Editing a nanobody against an Immunity protein 30 domain-containing protein

The nanobody covered a helical surface on an Immunity protein 30 domain-containing protein from unclassified Oscillospiraceae. A proline, a leucine and a histidine marked one end of this surface, followed by aspartates, exposed aromatic rings, and several lysines and arginines.

Target sequence: MSLLWMEHEPEFLHLVDTAFDHCQKEQTSYFDALPKHVQRIIYRDTRYNIDFLYTAYVLNDDKIMKDYASWLLRLMKSVLKDNLPEKTEDYVFRHFEHIRQAISEVIPAEKQAALFALIDCAQAGIREGDAVFPYRKRSVFAL

Starting nanobody, numbered sequentially along the chain: DVQLQASGGGSVQAGGSLRLSCVASQNDIFKYTMGWYRQVPGSQRERVALIIGDRTYYAGSVEGRFTISRDNAKNSIYLQMNNLKPEDSAVYYCRATRGVFYWGQGTQVTVSS

Folding the sequences together gives this model.
């Protein structure tokens, strides 16, 4: 699988943009007031989440998604903790809800059920907490 | 940084047409996801149209009436708005994104019944 096709794939970018649009709308009261670098992090994370979701979908491996979500939560607690008016767990959980909504709007119906199941896996990882999986530096995200 | 300048707004009777333009400061605008948004005072901005590579996407409320296009040589995008309705009245903004967001200044569109 090549990451280069993802940068130029209109369907991928449409999904990313749609998911991010839902995120902005839900946070209307403070999103535009967030520091610019925080806004960029939120957009970057939307893109990474969808890229990882697609990877788990292609590989048919829900553990990839659960491990990723647990790692993302720990990272976001470190990076975003003082910039959001809510618990990081709730933010990350709801971020996956924005992705679910975007999938329902822009992804062909035959792919939706499998993608929703992967989102369920990610959200389970977030709610089961942070004790489940060790992170590795070789993951897709090099933060 | 991308700087965007939107223009072409104005007043028109319902059923009329307008063409909005958005010129970018960057010469490589073709690498960006470009879009048009609109906002009525007191409401959230809503997405109207996107252009990504050769593909276009529209809000359901404007599909069939609005057309987004890109001219890479002029470093511009356009929004052709036909069969305008009073509910299309808003400030229209263009946006560019490639990992970060850049917003243009708005241009007012007013459709009288």
């Amino acid at each position: 699988m090549s990451l280069l096709w993802m940068e130029h794939e209109p369907e991928f970018l449409h999904l990313v943009d749609t998911a991010f649009d839902h995120c902005q709308k839900e946070q209307t009261s403070y999103f535009d007031a967030l520091p610019k670098h925080v806004q960029r992090i939120i957009y970057r994370d939307t893109r990474y989440n969808i890229d990882f979701l697609y990877t788990a979908y292609v590989l048919n491996d829900d553990k990839i998604m659960k491990d990723y979500a647990s790692w993302l939560l720990r990272l976001m607690k470190s990076v975003l903790k003082d910039n959001l008016p809510e618990k990081t767990e709730d933010y990350v959980f709801r971020h996956f809800e924005h992705i679910r909504q975007a999938i329902s709007e822009v992804i062909p119906a035959e792919k939706q059920a499998a993608l929703f199941a992967l989102i369920d896996c990610a959200q389970a990882g977030i709610r089961e907490g942070d004790a489940v999986f060790p992170y590795r530096k070789r993951s897709v995200f090099a933060l | 940084d991308v700087q965007l300048q939107a223009s072409g707004g104005g007043s028109v009777q319902a059923g009329g047409s307008l063409r909005l333009s958005c010129v970018a400061s960057q010469n490589d605008i073709f690498k960006y996801t470009m879009g048009w948004y609109r906002q009525v005072p007191g409401s959230q901005r809503e997405r109207v149209a996107l252009i990504i590579g050769d593909r276009t996407y529209y809000a359901g409320s404007v599909e069939g009436r609005f057309t987004i296009s890109r001219d890479n040589a002029k470093n511009s995008i356009y929004l052709q708005m036909n069969n305008l309705k009073p509910e299309d009245s808003a400030v229209y903004y263009c946006r560019a994104t490639r990992g970060v967001f850049y917003w243009g200044q708005g241009t007012q569109v007013t459709v009288s019944s």

Every structure here was computed, and each effect on binding was judged from a predicted interface, with nothing measured.

In the starting model, binder CDR2 residues L50, I52, R55 and Y57 covered target P10, L13, H14 and D17. Binder R47 in the framework and R95 in CDR3 formed salt bridges with target D17. Further along CDR3, V100 rested against target R40 and F101 against target F20 and Y43, while framework Q44 reached target K25 and T28. Each design was made from the best one so far, called the parent, and compared with it.

Introducing R55K gave an improvement in predicted binding. This CDR2 residue lay against target P10 both as arginine and as lysine, so the contacts did not explain the gain. The edit kept a positive charge near target E11, with a smaller head group. K55 was carried forward.

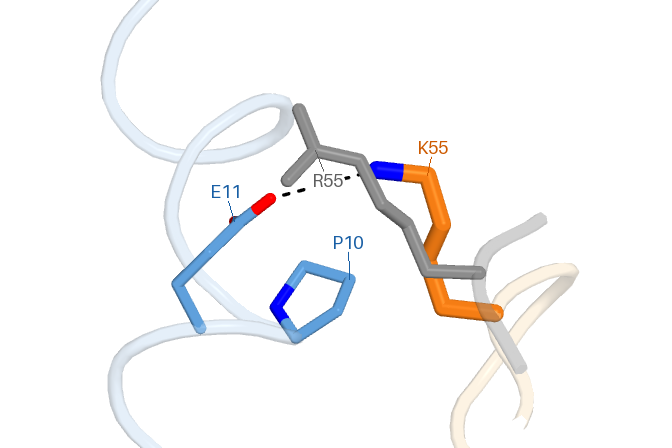
R55K, with the old side chain in gray, the new one in orange, and target P10 and E11 in blue. In every panel, a dashed line is a polar contact in that particular model; a bond that most other predictions lack is treated as absent in the text.

The edit was T33K, and the predicted hold on the target was far looser. In CDR1, threonine had only grazed target L13 and D17, and with lysine the binder could not be placed reliably. Although lysine can pair with aspartate, its long side chain may not have fitted here. The parent was kept.

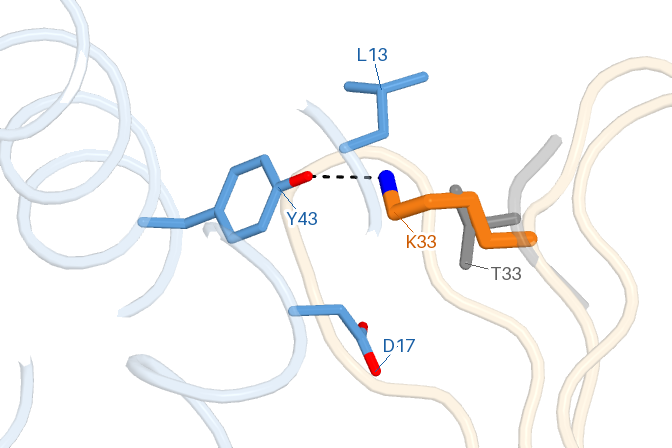
T33K with target L13, D17 and Y43.

Under T33D and Y57H together, modelled binding was far worse. No dependable complex emerged. Aspartate might have been repelled by target D17, and histidine might have covered target H14 less well than the larger tyrosine of CDR2 had, but the effects could not be separated. Both edits were dropped.

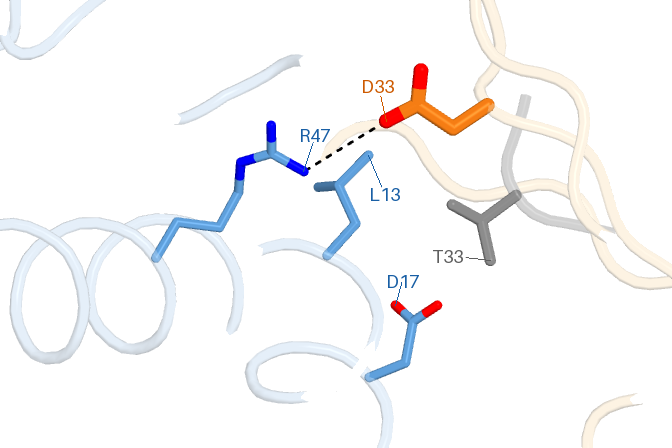
T33D with target L13, D17 and R47.

Carrying Y57L, the binder was predicted to bind far worse than the parent. The ring that had lain against target H14 was gone, and the binding geometry became uncertain. Leucine is hydrophobic but has no flat face, suggesting that nonpolar character alone was insufficient. Y57 stayed.

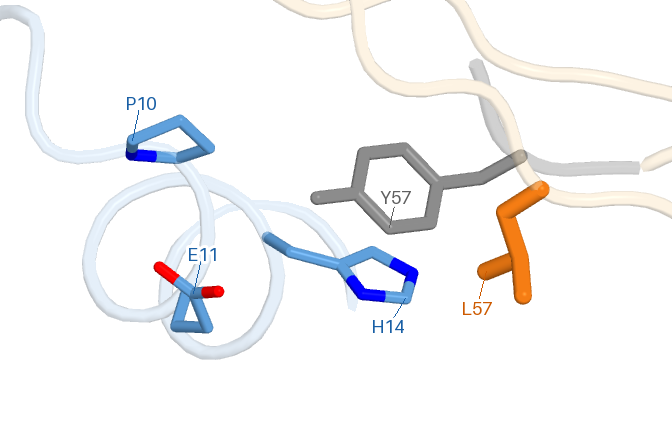
Y57L with target P10, E11 and H14.

The G99V substitution reduced predicted affinity. This CDR3 glycine had brushed target R40 and Y43, whereas valine brushed only Y43. Binder R98 gained a backbone hydrogen bond to target R47, which did not make up the difference. A branched side chain may have constrained the loop unfavorably, and the edit was discarded.

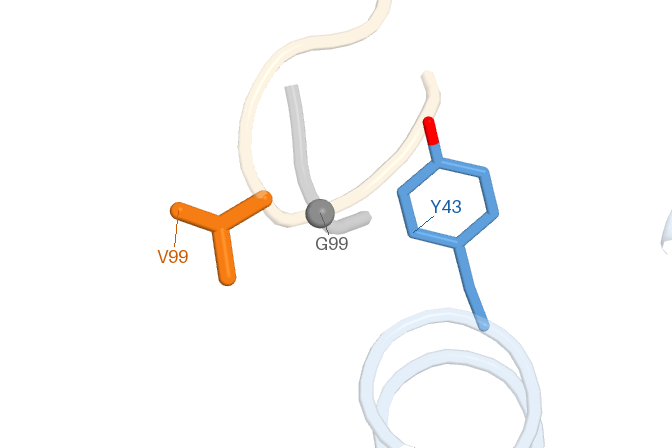
G99V with target Y43.

Computed binding with I52W worsened sharply. The CDR2 isoleucine had nestled among target P10, L13 and H14, and the tryptophan design had no trustworthy placement. The indole was probably too bulky for that space. I52 was retained.

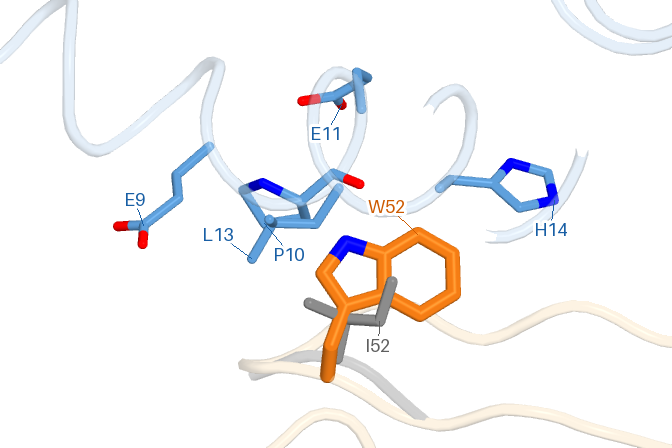
I52W laid onto the parent's pose, with target P10, L13 and H14 among its neighbors.

Introducing R95G brought a steep decline in predicted binding. Glycine could not supply the salt bridge from CDR3 to target D17, and no convincing complex formed. Losing that charge pair was the likely cause, though a more flexible backbone could have contributed. The parent stood.

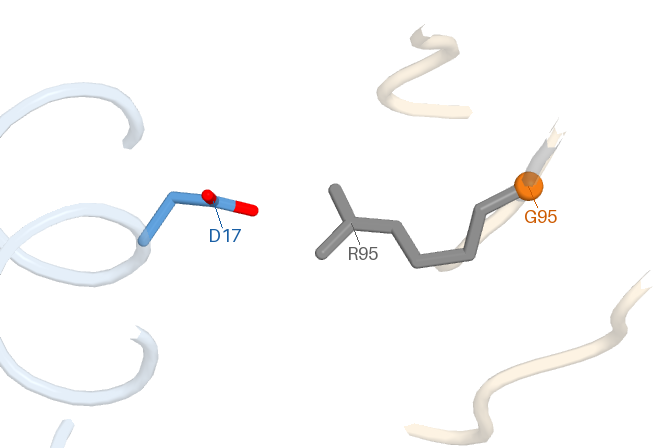
R95G laid onto the parent's pose, with target D17.

The edits were L50M and F101Y, and the modelled hold was looser. Methionine lay against target D17 as leucine had. Tyrosine kept the contact with target F20, met Q24 and hydrogen-bonded to D21, but gave up Y43 and the backbone hydrogen bond to K36. Binder Y37, R47 and R95 also gained polar links to target D21, while binder R47 lost its packing against target T18. The added bonds did not yield a better design, and neither edit could be blamed alone. Both were set aside.

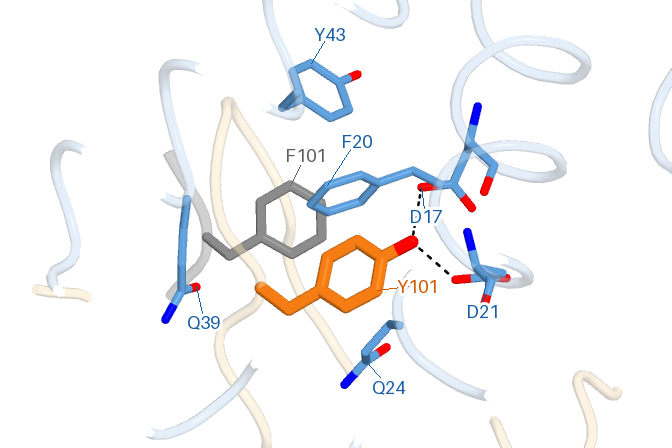
F101Y with target D17, F20, D21, Q24, Q39 and Y43.

Under Y57Q, predicted binding was far worse. The binder had no well-defined position on the target. Glutamine can form hydrogen bonds, but apparently could not stand in for a broad ring against target H14. The edit was dropped.

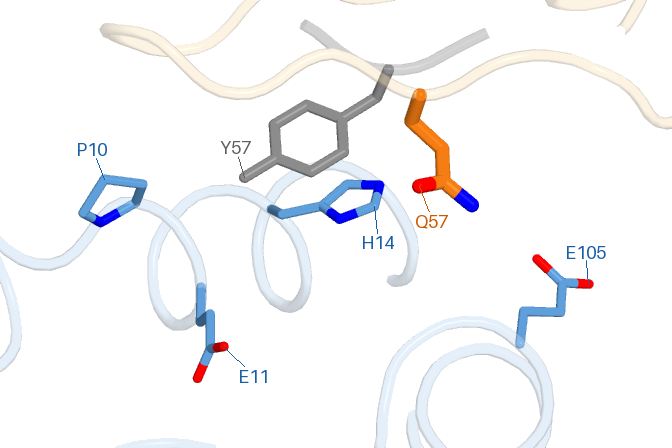
Y57Q with target P10, E11, H14 and E105.

Carrying Y57V and T97K, the binder was expected to bind far worse than the parent. Valine removed the ring from target H14, and lysine replaced a CDR3 threonine that had lightly touched target D17 and Y43. The resulting complex was too uncertain to read. Ring loss could have sufficed, given the earlier designs, so the effect of T97K remained unknown. Neither edit was kept.

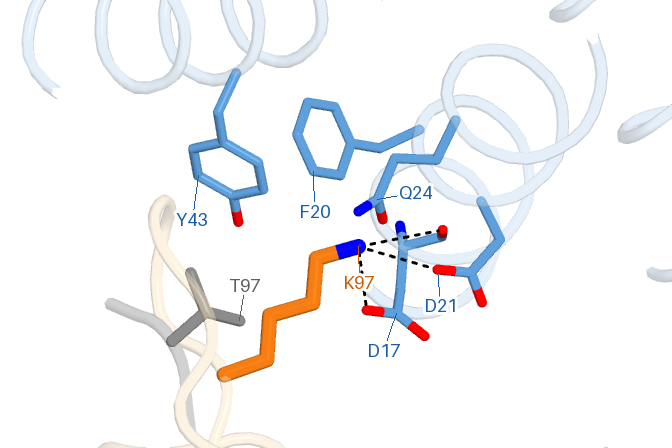
T97K with target D17, F20, D21, Q24 and Y43.

The F101D substitution greatly reduced computed affinity. Phenylalanine had sat against target F20 and Y43, with a backbone hydrogen bond to K36, and aspartate left no reliable binding mode. A short, charged side chain was presumably a poor match for that aromatic patch. F101 stayed.

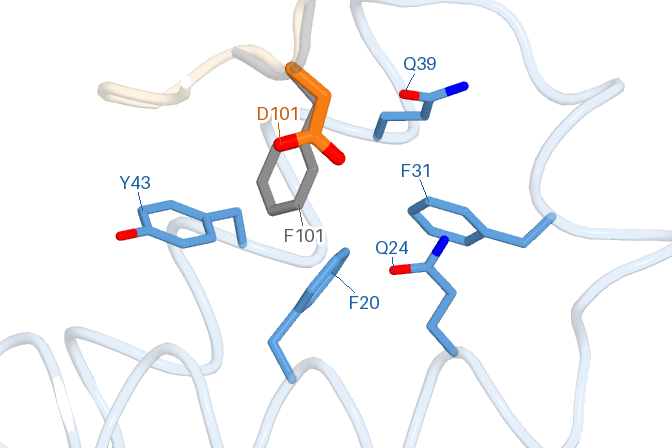
F101D laid onto the parent's pose, with target F20, Q24, F31, Q39 and Y43.

Predicted binding with K55F worsened greatly. Phenylalanine still rested on target P10, so the contacts did not account for the drop. Lysine and arginine had both fared better, which suggested that positive charge near target E11 mattered. K55 was retained.

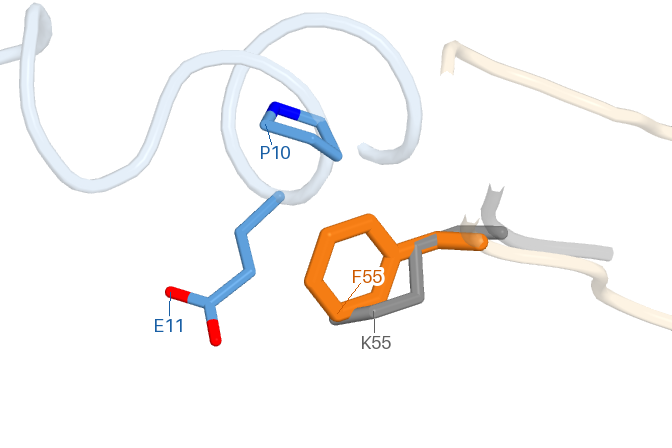
K55F with target P10 and E11.

Introducing L50V and F101Y gave a decline in modelled binding. The shorter valine scarcely reached target D17. Tyrosine hydrogen-bonded to D17 and kept the links to target F20 and K36, but again exchanged Y43 for Q24, while binder Y37 gained contact with target D21. Both F101Y designs had lost the ring's contact with target Y43, a plausible cause, although neither isolated that edit. The parent was unchanged.

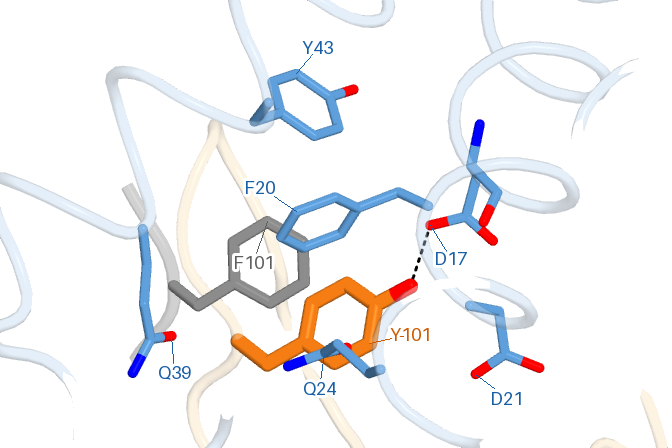
F101Y with target D17, F20, D21, Q24, Q39 and Y43.

The edit was G99N, and the predicted hold was about the same. Asparagine skimmed target R40 and Y43 just as glycine had. The position evidently could accept a side chain, perhaps because asparagine adopts glycine-like backbone angles more readily than valine does. The parent kept G99.

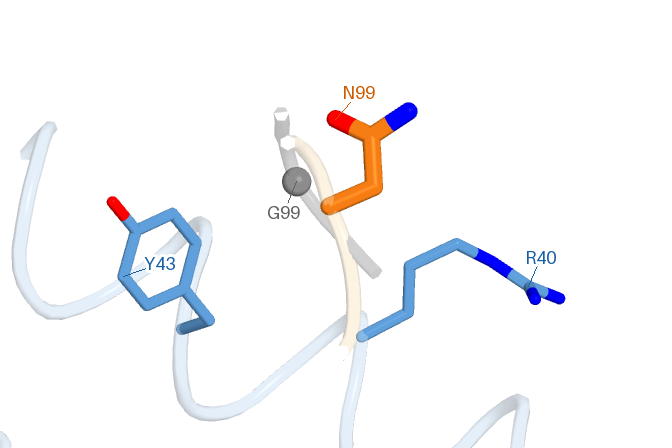
G99N with target R40 and Y43.

Under Y57M, computed binding was far worse. The binder could not be positioned with any certainty. Methionine offered length and hydrophobicity, but its flexible chain seemed no substitute for a rigid ring against target H14. The edit was discarded.

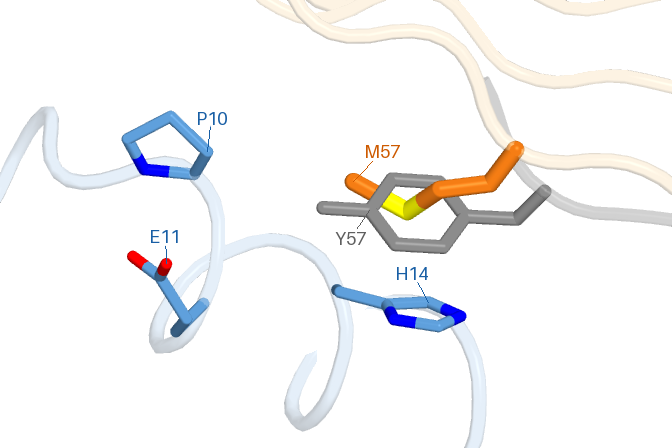
Y57M with target P10, E11 and H14.

Carrying Y57W, the binder was predicted to bind better than the parent. Tryptophan stayed against target H14, hydrogen-bonded to it and extended onto P10. Binder L50 also came against target H14, while binder R47 lost its packing with target T18. The broader aromatic face probably covered this end of the helix more fully, consistent with the poor results for nonaromatic replacements. W57 joined K55 in the parent.

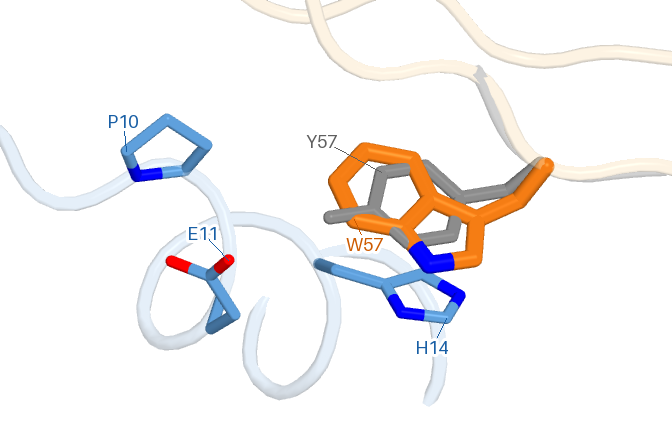
Y57W with target P10, E11 and H14.

The G99V substitution, made on this new parent, reduced predicted affinity. Glycine had made glancing contact with target Q39, R40 and Y43, whereas valine grazed target Y43 and R47. Binder V100 also lost its contact with target K36, again suggesting that valine disturbed the loop. The edit was dropped.

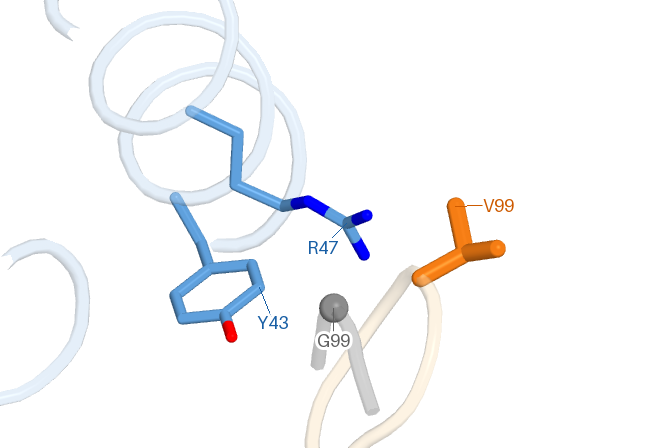
G99V with target Y43 and R47.

Modelled binding with L50Q and V100A improved. Leucine had simply leaned on target H14 and D17, while glutamine hydrogen-bonded to both, a natural match for these polar residues. In CDR3, alanine only brushed target K36, Q39 and R40, where valine had pressed against K36 and R40. Binder Y37 gained packing and a hydrogen bond with target D21, and the salt bridge from binder R47 moved from target D17 to D21. Hydrogen bonds from binder Q44 to the target K25 backbone and from binder W57 to target H14 were lost. Neither edit could be credited alone, and both were carried forward.

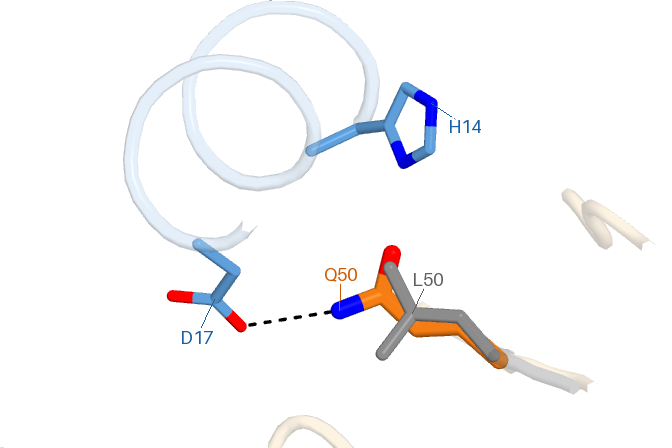
L50Q with target H14 and D17.

The best design overall carried L50Q, R55K, Y57W and V100A, and was predicted to bind far better than the starting nanobody.

Final sequence: DVQLQASGGGSVQAGGSLRLSCVASQNDIFKYTMGWYRQVPGSQRERVAQIIGDKTWYAGSVEGRFTISRDNAKNSIYLQMNNLKPEDSAVYYCRATRGAFYWGQGTQVTVSS

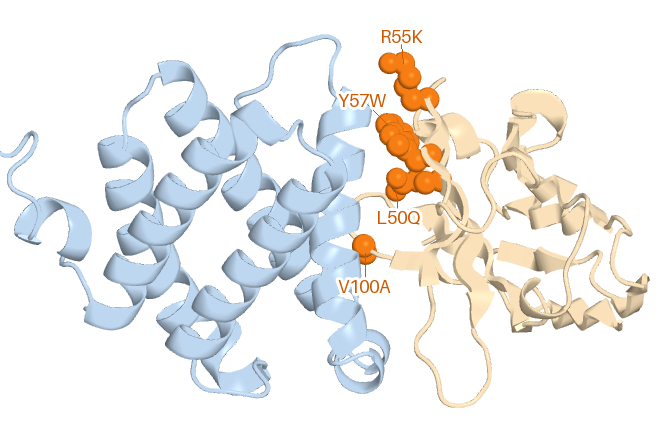
The whole final complex, with the target in pale blue, the binder in pale orange, and the side chains that differ from the start as orange spheres.

Against this target, the predictions favored a CDR2 fitted closely around target P10, L13 and H14. That meant a large aromatic at binder position 57, with tryptophan preferred to tyrosine, and isoleucine over the bulkier tryptophan at 52. Lysine did best at 55, where it formed a salt bridge with target E11 in the final model. Target D17 and D21 were best met by positive charges and hydrogen-bond donors, supplied by binder R95, R47, Y37 and Q50, although Q50 was assessed only together with A100. Phenylalanine at binder position 101 was the favored partner for target F20 and Y43.

On the binder, the predictions disfavored nonaromatic residues at 57, phenylalanine at 55, lysine at 33, aspartate at 101 and removal of the R95 side chain. Position 99 tolerated glycine or asparagine but not valine, and tyrosine at 101 fared worse in both pairings tried.